Q: The target is the bacterial ribosome-associated translation inhibitor RaiA: MNITLSYKDVEHREPVEREIARHKTKLSRLLKRYAPDLVQVHGAFEKHPRRAQYEFSLNLSLPTGTLHANAQGPDLRTSVKEAFAELVRQLHKHQGKLRREHEWKRKRSRRAAGD

The starting binder is a nanobody, numbered sequentially along its chain: EVQLVESGGGLVQTGDSLRLSCAASGSDLSDYGGAWFRQAPGKQRELVARVTIDGKTNYADFAKVRFTISRDTAKQTVYLQMSSLRPEDTAVYYCAVADIYATYWGQGTQVTVSS

Predicted complex (target, then binder):
């Protein structure tokens, strides 16, 4: 799984990329059912020097829909960690919703076909 | 389960246009994201374009200007409109669709672009 990144007001990208790598493995595991090329992840990292804040956002594009997560924090690790945690929470919710809809449609089809 | 049949391939000249079609049956295409992949001789299969169920599209760099993916759920078909074809586009083109459970593949259609 490849994550594309964009940056604003960031001098050194390596610490950001290193922190993102800590979370990539878990996300890849959750998404292994898709062909890797059907999953697109874009991360955007911004440093707000005057506010002493770091902002990280993630866009996850799946065959079944798109998800967006955003977090701000006082440091790079916090903003990245919280954005990934939010994305994972949304992914579980998204998959759960679609699984329930699929089961409901199958149940209706069996009933209509001649219960 | 969903079944896919590709059509529209063939032999064309450099600069020509060609529209590939992928007919879906056995399930409602509106529940699936769609994609086109290609594989040239001796190369790995690569994504050309994909569209999510909510209409978001992504293209490989070589396809961004020249190719357009679309879905017509009323006709249960995924399309790939190809223009300004080049000999480098010669490959077997595969349709794919995906839900939360799996990715499903067609058998492929040959596109050959002569100089």
């Amino acid at each position: 799984m490849n994550i594309t990144l964009s940056y604003k007001d960031v001098e050194h990208r390596e610490p950001v990329e290193r922190e993102i790598a800590r979370h990539k493995t878990k996300l890849s595991r959750l998404l292994k059912r898709y062909a890797p090329d059907l999953v697109q992840v874009h991360g955007a990292f911004e440093k707000h020097p005057r506010r002493a804040q770091y902002e990280f956002s993630l866009n996850l594009s799946l065959p079944t829909g798109t998800l967006h997560a955003n977090a701000q924090g006082p440091d790079l690790r916090t903003s990245v960690k919280e954005a990934f945690a939010e994305l994972v929470r949304q992914l579980h919710k998204h998959q759960g919703k679609l699984r329930r809809e699929h089961e409901w449609k199958r149940k209706r089809s069996r009933r209509a076909a001649g219960d | 389960e969903v079944q896919l049949v590709e059509s529209g391939g063939g032999l064309v000249q450099t600069g020509d246009s060609l529209r590939l079609s992928c007919a879906a049956s056995g399930s409602d295409l509106s529940d699936y994201g769609g994609a086109w992949f290609r594989q040239a001789p001796g190369k790995q299969r690569e994504l050309v374009a994909r569209v999510t169920i909510d209409g978001k599209t992504n293209y490989a760099d070589f396809a961004k200007v020249r190719f357009t993916i679309s879905r017509d759920t009323a006709k249960q078909t995924v399309y790939l409109q190809m223009s300004s074809l080049r000999p480098e586009d010669t490959a077997v083109y595969y349709c794919a669709v995906a839900d939360i459970y799996a990715t499903y593949w067609g058998q492929g259609t040959q596109v050959t672009v002569s100089s």

A: All structures and binding effects discussed here are computed predictions rather than measurements.

Q: What does A102G do in the binder's CDR3?

A: A102 only grazes target R33. The substitution is predicted to be helpful, and this design becomes the reference. G102 lies lightly against target R33 and Y34, while its neighbours gain contacts: binder A98 packs against target Y34, the backbone of binder D99 hydrogen-bonds to that tyrosine, and binder T103 bonds to the target's R33 backbone. Glycine's small size and flexibility probably let the loop settle closer.

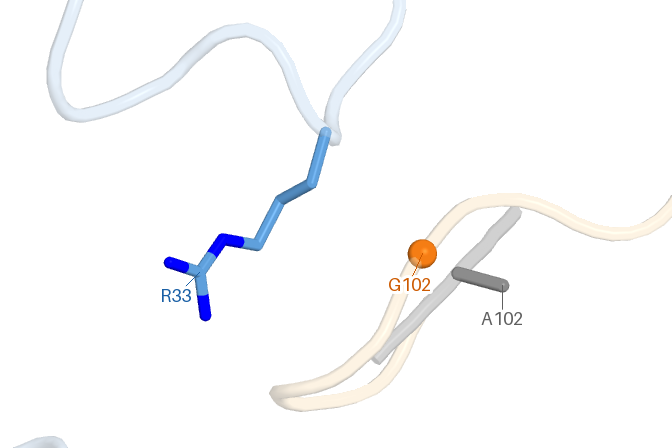
A102G near target R33, with the old side chain gray, the new one orange and target residues blue. The close-ups each come from a single predicted structure, whose polar contacts are dashed; some don't hold up in repeat predictions, and the text doesn't count them.

Q: What about adding I53Y, A98S and Y101K?

A: In CDR2, I53 shares a backbone hydrogen bond with target P63 and rests on T64. In CDR3, A98 sits against target Y34 and P63, and Y101 against target H102. The combination is predicted to be very harmful, leaving no reliable binding arrangement. Disturbing several packing contacts at once may be responsible, but no single substitution can be blamed.

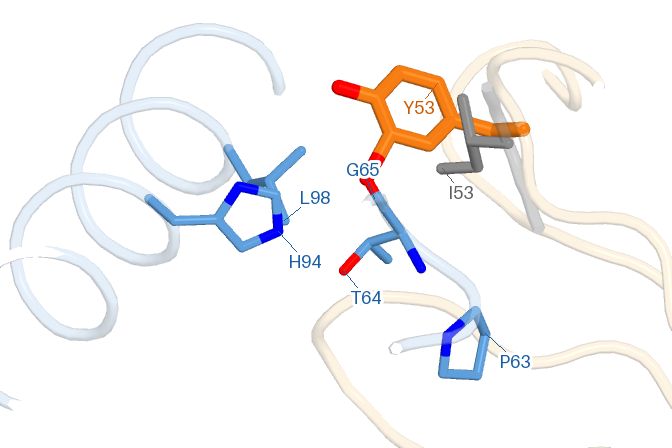
I53Y with target P63, T64, G65, H94 and L98.

Q: How do G33R and G102L fare?

A: Binder G33, in CDR1, brushes target P63, and G102 brushes target R33 and Y34. The prediction is that this pair is strongly harmful, and the binder cannot be placed with confidence. Either glycine may occupy a space too tight for a large side chain.

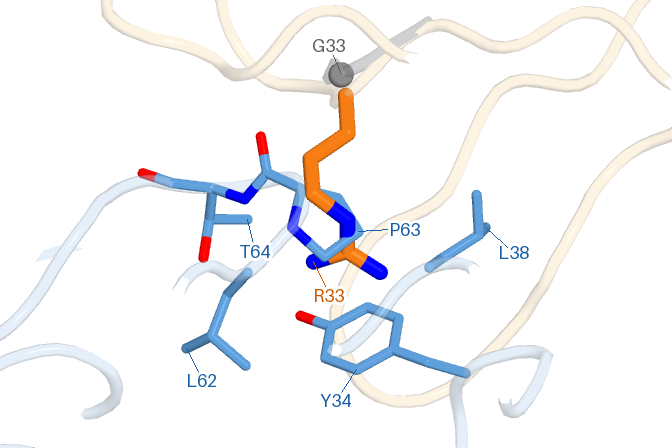
G33R laid onto the earlier design's pose, near target Y34, L38, L62, P63 and T64.

Q: And A35V alone?

A: Binder A35, in CDR1, makes marginal contact with target L38. Valine here is predicted to be very harmful, with no dependable complex. That faint contact does not explain so large an effect, though a branched side chain might crowd the interface or the nanobody's own fold.

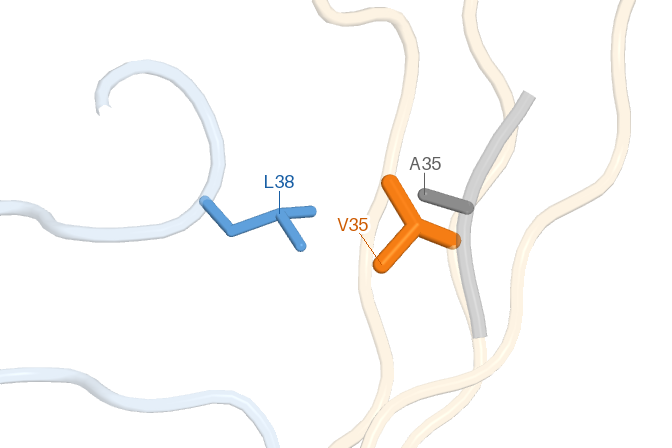
A35V beside target L38.

Q: What happens with N58I and A98W?

A: N58 in CDR2 skims target Q40 and S61, while A98 nestles against target Y34 and P63. Together the substitutions are predicted to be severely harmful, and the binding geometry becomes uncertain. Tryptophan may overfill the alanine's space, although its effect is not separated from that of N58I.

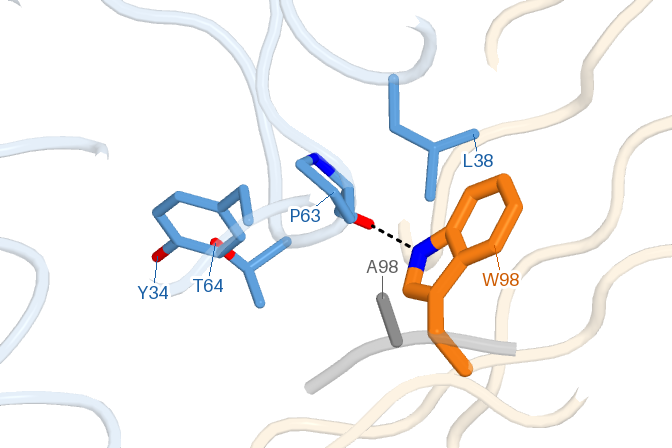
A98W among target Y34, L38, P63 and T64.

Q: What comes of K56R with D99E?

A: K56 in CDR2 just reaches target T66, and the D99 backbone bonds to target Y34. This design is predicted to be very harmful to binding and yields no trustworthy placement. Both substitutions keep their charge while adding size, and the contacts offer no clear explanation.

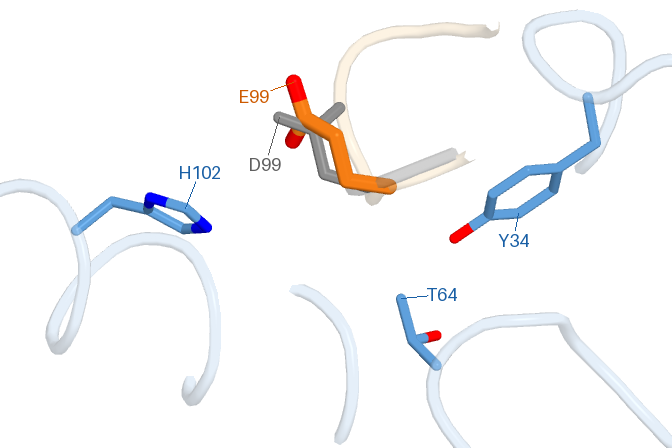
D99E with target Y34, T64 and H102.

Q: How about S30T and T103S?

A: S30 in CDR1 lightly meets target K105, and T103 hydrogen-bonds to the target backbone at R33 and A35. The pair is predicted to be strongly harmful, with no convincing docked structure. Serine keeps the hydroxyl, so the cause is unclear. The methyl of T103 might help orient that group, but S30T could also matter.

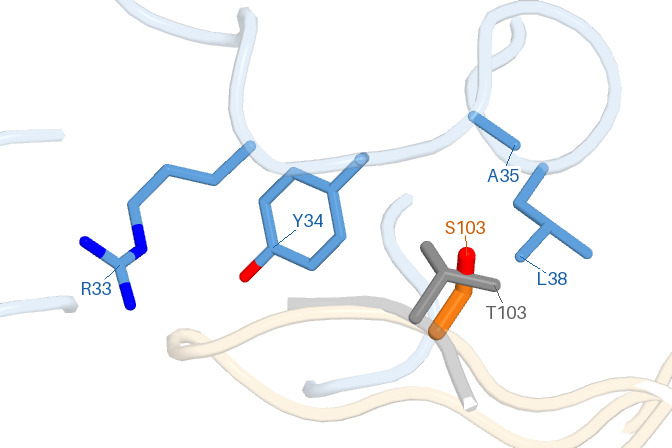
T103S near target R33, Y34, A35 and L38.

Q: What do D54L, D99T and I100W do together?

A: D54 in CDR2 grazes target G65 and T66, and D99 has its backbone bond to target Y34. I100 bonds through its backbone to target R33 and leans on L98 and R99 of a target helix. The set is predicted to be very harmful, and no reliable complex emerges. Tryptophan may be too bulky beside the helix, though the other substitutions could contribute.

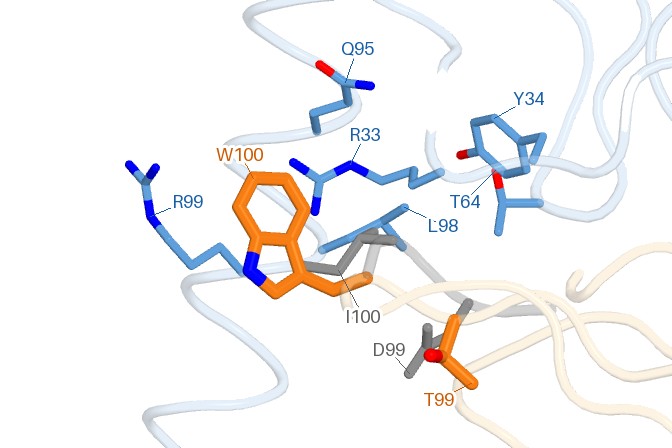
I100W and D99T with target R33, Y34, T64, Q95, L98 and R99.

Q: And K56I with D99N?

A: The reference still carries only A102G, with K56 just reaching target T66 and the D99 backbone bonded to target Y34. These substitutions are predicted to be helpful, and both join the reference. I56 stays in light contact with T66, and N99 only brushes target Y34 and T64. Binder T103 gains packing against target A35, while I100 loses its backbone bond to target R33. These contacts do not readily explain the gain. Removing charges that lack salt-bridge partners on the target may make it cheaper to shed water on binding.

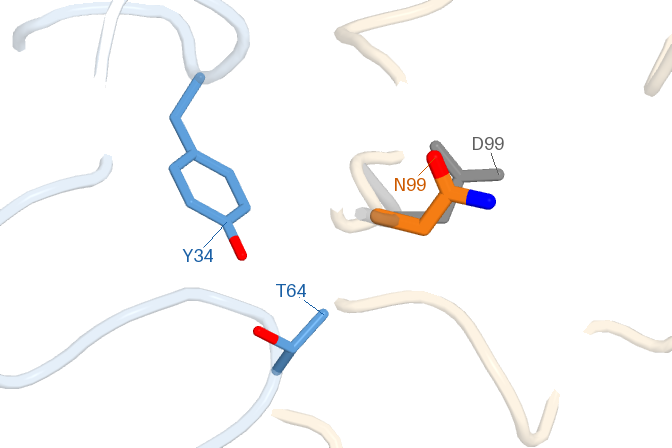
D99N beside target Y34 and T64.

Q: What is the effect of T52Q and I100R?

A: T52 in CDR2 rests on target P63, and I100 now lies against target Q95, L98 and R99. The pair is predicted to be harmful, so the reference stands. Q52 hydrogen-bonds to target S61, T66 and the L62 backbone, and packs against P63 and G65. The backbones of binder N99 and R100 regain their bonds to target Y34 and R33, respectively. However, R100 brings positive charge close to target R99, and packing is lost between binder Y101 and target H102, and between binder T103 and target A35. Repulsion and lost packing may outweigh the added hydrogen bonds.

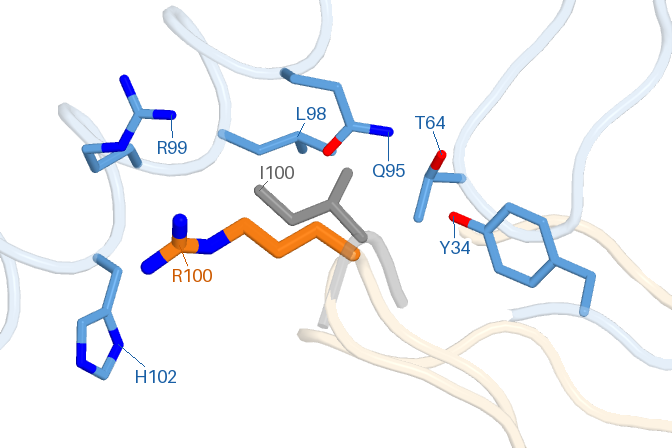
I100R with target Q95, L98, R99 and H102.

Q: Where do D54P, N58F and I100V lead?

A: D54 skims target G65 and T66, N58 now has no consistent target contact, and I100 sits on the target helix. This combination is predicted to be helpful and is carried into the reference. P54 packs against target G65, and F58 against target S61. V100 keeps the contacts with target Q95, L98 and R99 and recovers the backbone bond to R33.

Elsewhere, the backbone of binder L47 gains a bond to target D37, and binder R50 gains bonds to target Q40 and the S61 backbone. Binder T52 loses its packing on target P63, and T103 its hold on target A35. Proline may stiffen CDR2, phenylalanine may fill a gap and valine may fit the helix neatly, but the credit belongs to the group.

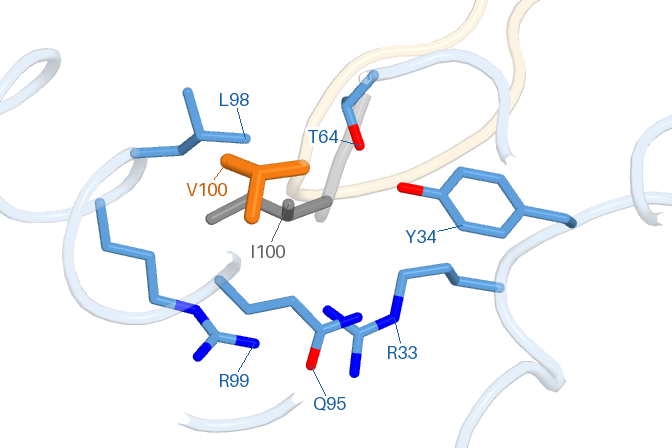
I100V with target R33, Q95, L98 and R99.

Q: What about G33R, I53L and T103K?

A: Binder G33 grazes target P63, I53 pairs backbone to backbone with P63 and rests on T64, and T103 bonds to the target's R33 backbone. The trio is predicted to be severely harmful, leaving the binder's position unresolved. Long, positive side chains may fit poorly at these close approaches, and lysine lacks threonine's hydroxyl, but the effects cannot be separated.

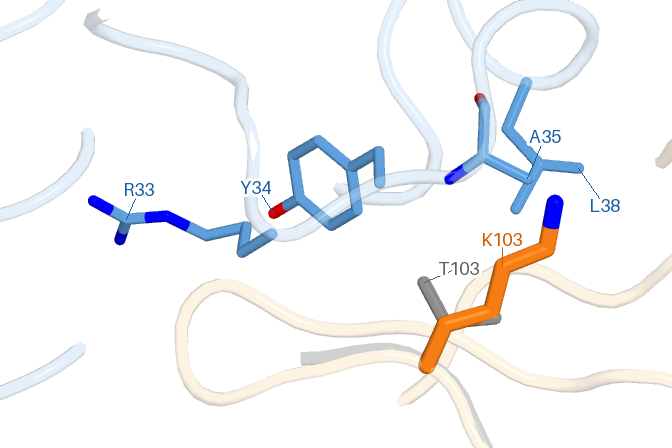
T103K laid onto the earlier design's pose, near target R33, Y34, A35 and L38.

Q: How does the design with D31P and P54F compare?

A: D31 in CDR1 forms a salt bridge with target K105, and P54 lies against target G65. The change is predicted to be very harmful. F54 still packs against G65, but P31 finds no lasting partner. Binder D28 gains a backbone bond to target H102, while L47 loses its own to target D37. Losing the salt bridge is a plausible cause, although adding one proline and removing another could also reshape both loops.

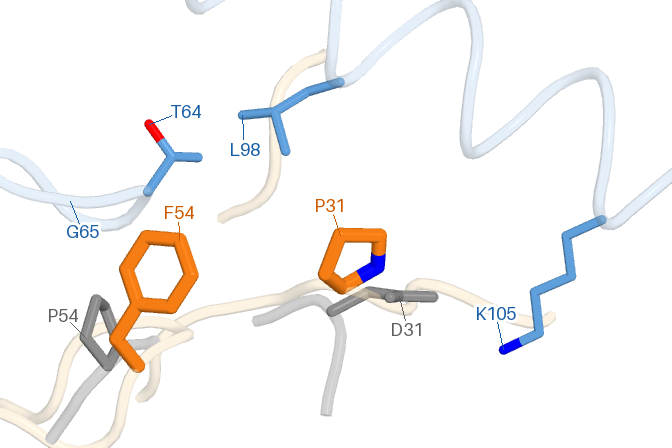
P54F and D31P with target T64, G65, L98 and K105.

Q: What follows from N99P and T103K?

A: In the reference, the N99 backbone bonds to target Y34, and T103 to the target's R33 backbone. These substitutions are predicted to be strongly harmful, with no credible bound arrangement. Proline restricts the backbone and removes its amide hydrogen, while lysine replaces a short hydroxyl-bearing side chain, so either could unseat CDR3.

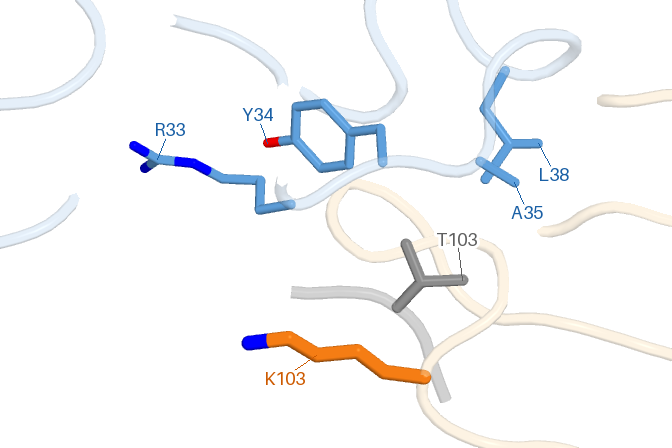
T103K overlaid on the earlier design's pose, with target R33, Y34, A35 and L38.

Q: And Y101E, G102A and T103S?

A: Y101 packs against target R99 and H102 and hydrogen-bonds to the histidine. G102 brushes target R33 and Y34, and T103 bonds to the R33 backbone. Changing them together is predicted to be very harmful, and the complex cannot be modelled confidently. Restoring alanine reverses an earlier predicted gain, and losing the aromatic ring or threonine's methyl may add to the cost.

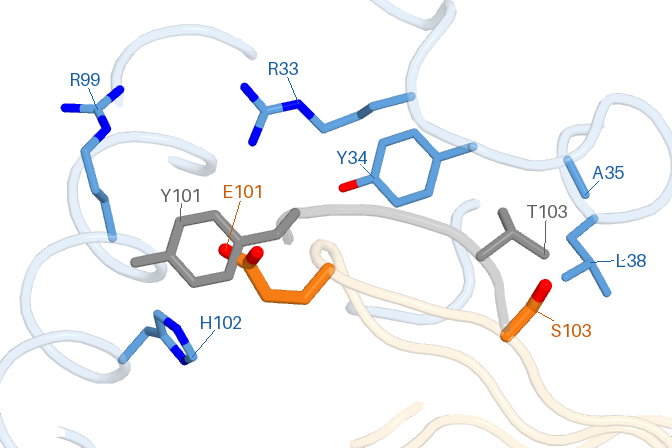
Y101E and T103S with target R33, Y34, A35, L38, R99 and H102.

Q: What does V100Y do?

A: V100 rests on target Q95, L98 and R99, with its backbone bonded to R33. Tyrosine is predicted to be harmful and is not kept. Y100 retains those contacts, adds hydrogen bonds to target R33 and R99, and packs against R33. Binder I56 and T103 gain packing on target T66 and L38, respectively. However, target Y34 loses both its packing with binder A98 and its bond to binder N99, and the bond from binder L47 to target D37 disappears. The larger ring probably wins local contacts by shifting the rest of the interface.

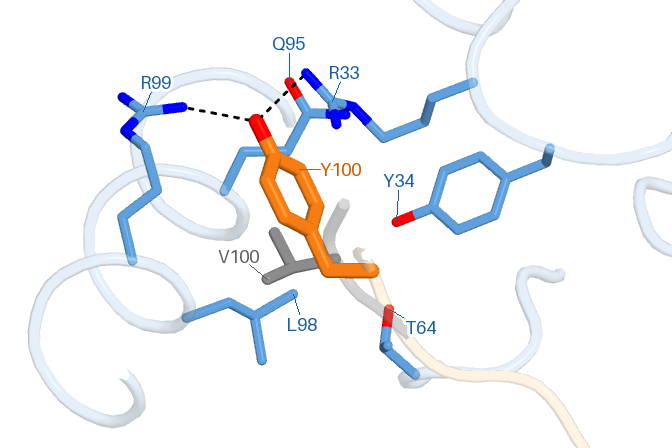
V100Y with target R33, Y34, Q95, L98 and R99.

Q: Which design is best overall?

A: The reference carrying D54P, K56I, N58F, D99N, I100V and A102G is predicted to bind far better than the start: EVQLVESGGGLVQTGDSLRLSCAASGSDLSDYGGAWFRQAPGKQRELVARVTIPGITFYADFAKVRFTISRDTAKQTVYLQMSSLRPEDTAVYYCAVANVYGTYWGQGTQVTVSS

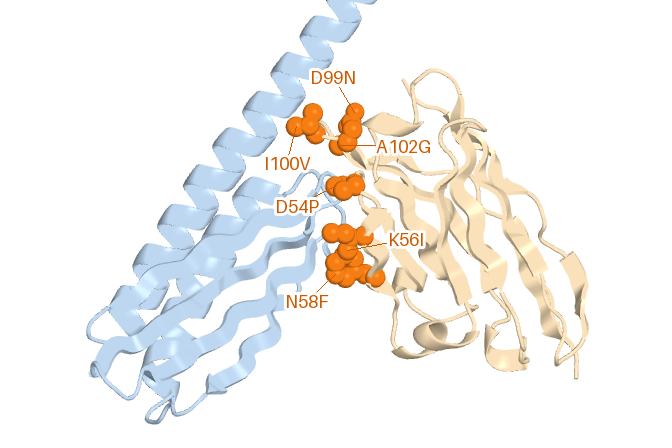
The whole final complex, with the target pale blue, the binder pale orange and side chains that differ from the start as orange spheres.

Q: What does this target want from a binder?

A: The predictions favor a compact CDR3 fitted against target R33 and Y34 and the nearby helix. On the binder, that means glycine at 102, the only gain traced to a single substitution, and a modest aliphatic side chain at 100. They also favor keeping small A98, neutral N99, aromatic Y101 and the threonine at 103, though that evidence comes from combined substitutions.

Elsewhere, the favored design pairs acidic D31 with target K105, sets framework F37 and L47 against the target's D37 region, and uses R50 to hydrogen-bond with target L38, Q40 and S61. Nonpolar I53, P54 and F58 cover the target stretch from S61 to G65.

The predictions disfavor valine at binder 35 and tyrosine at 100, along with combinations that enlarge 33, 98 or 102, replace T103, remove the salt bridge or put positive charge beside target R99. They favor preserving the overall fit above adding hydrogen bonds at one spot.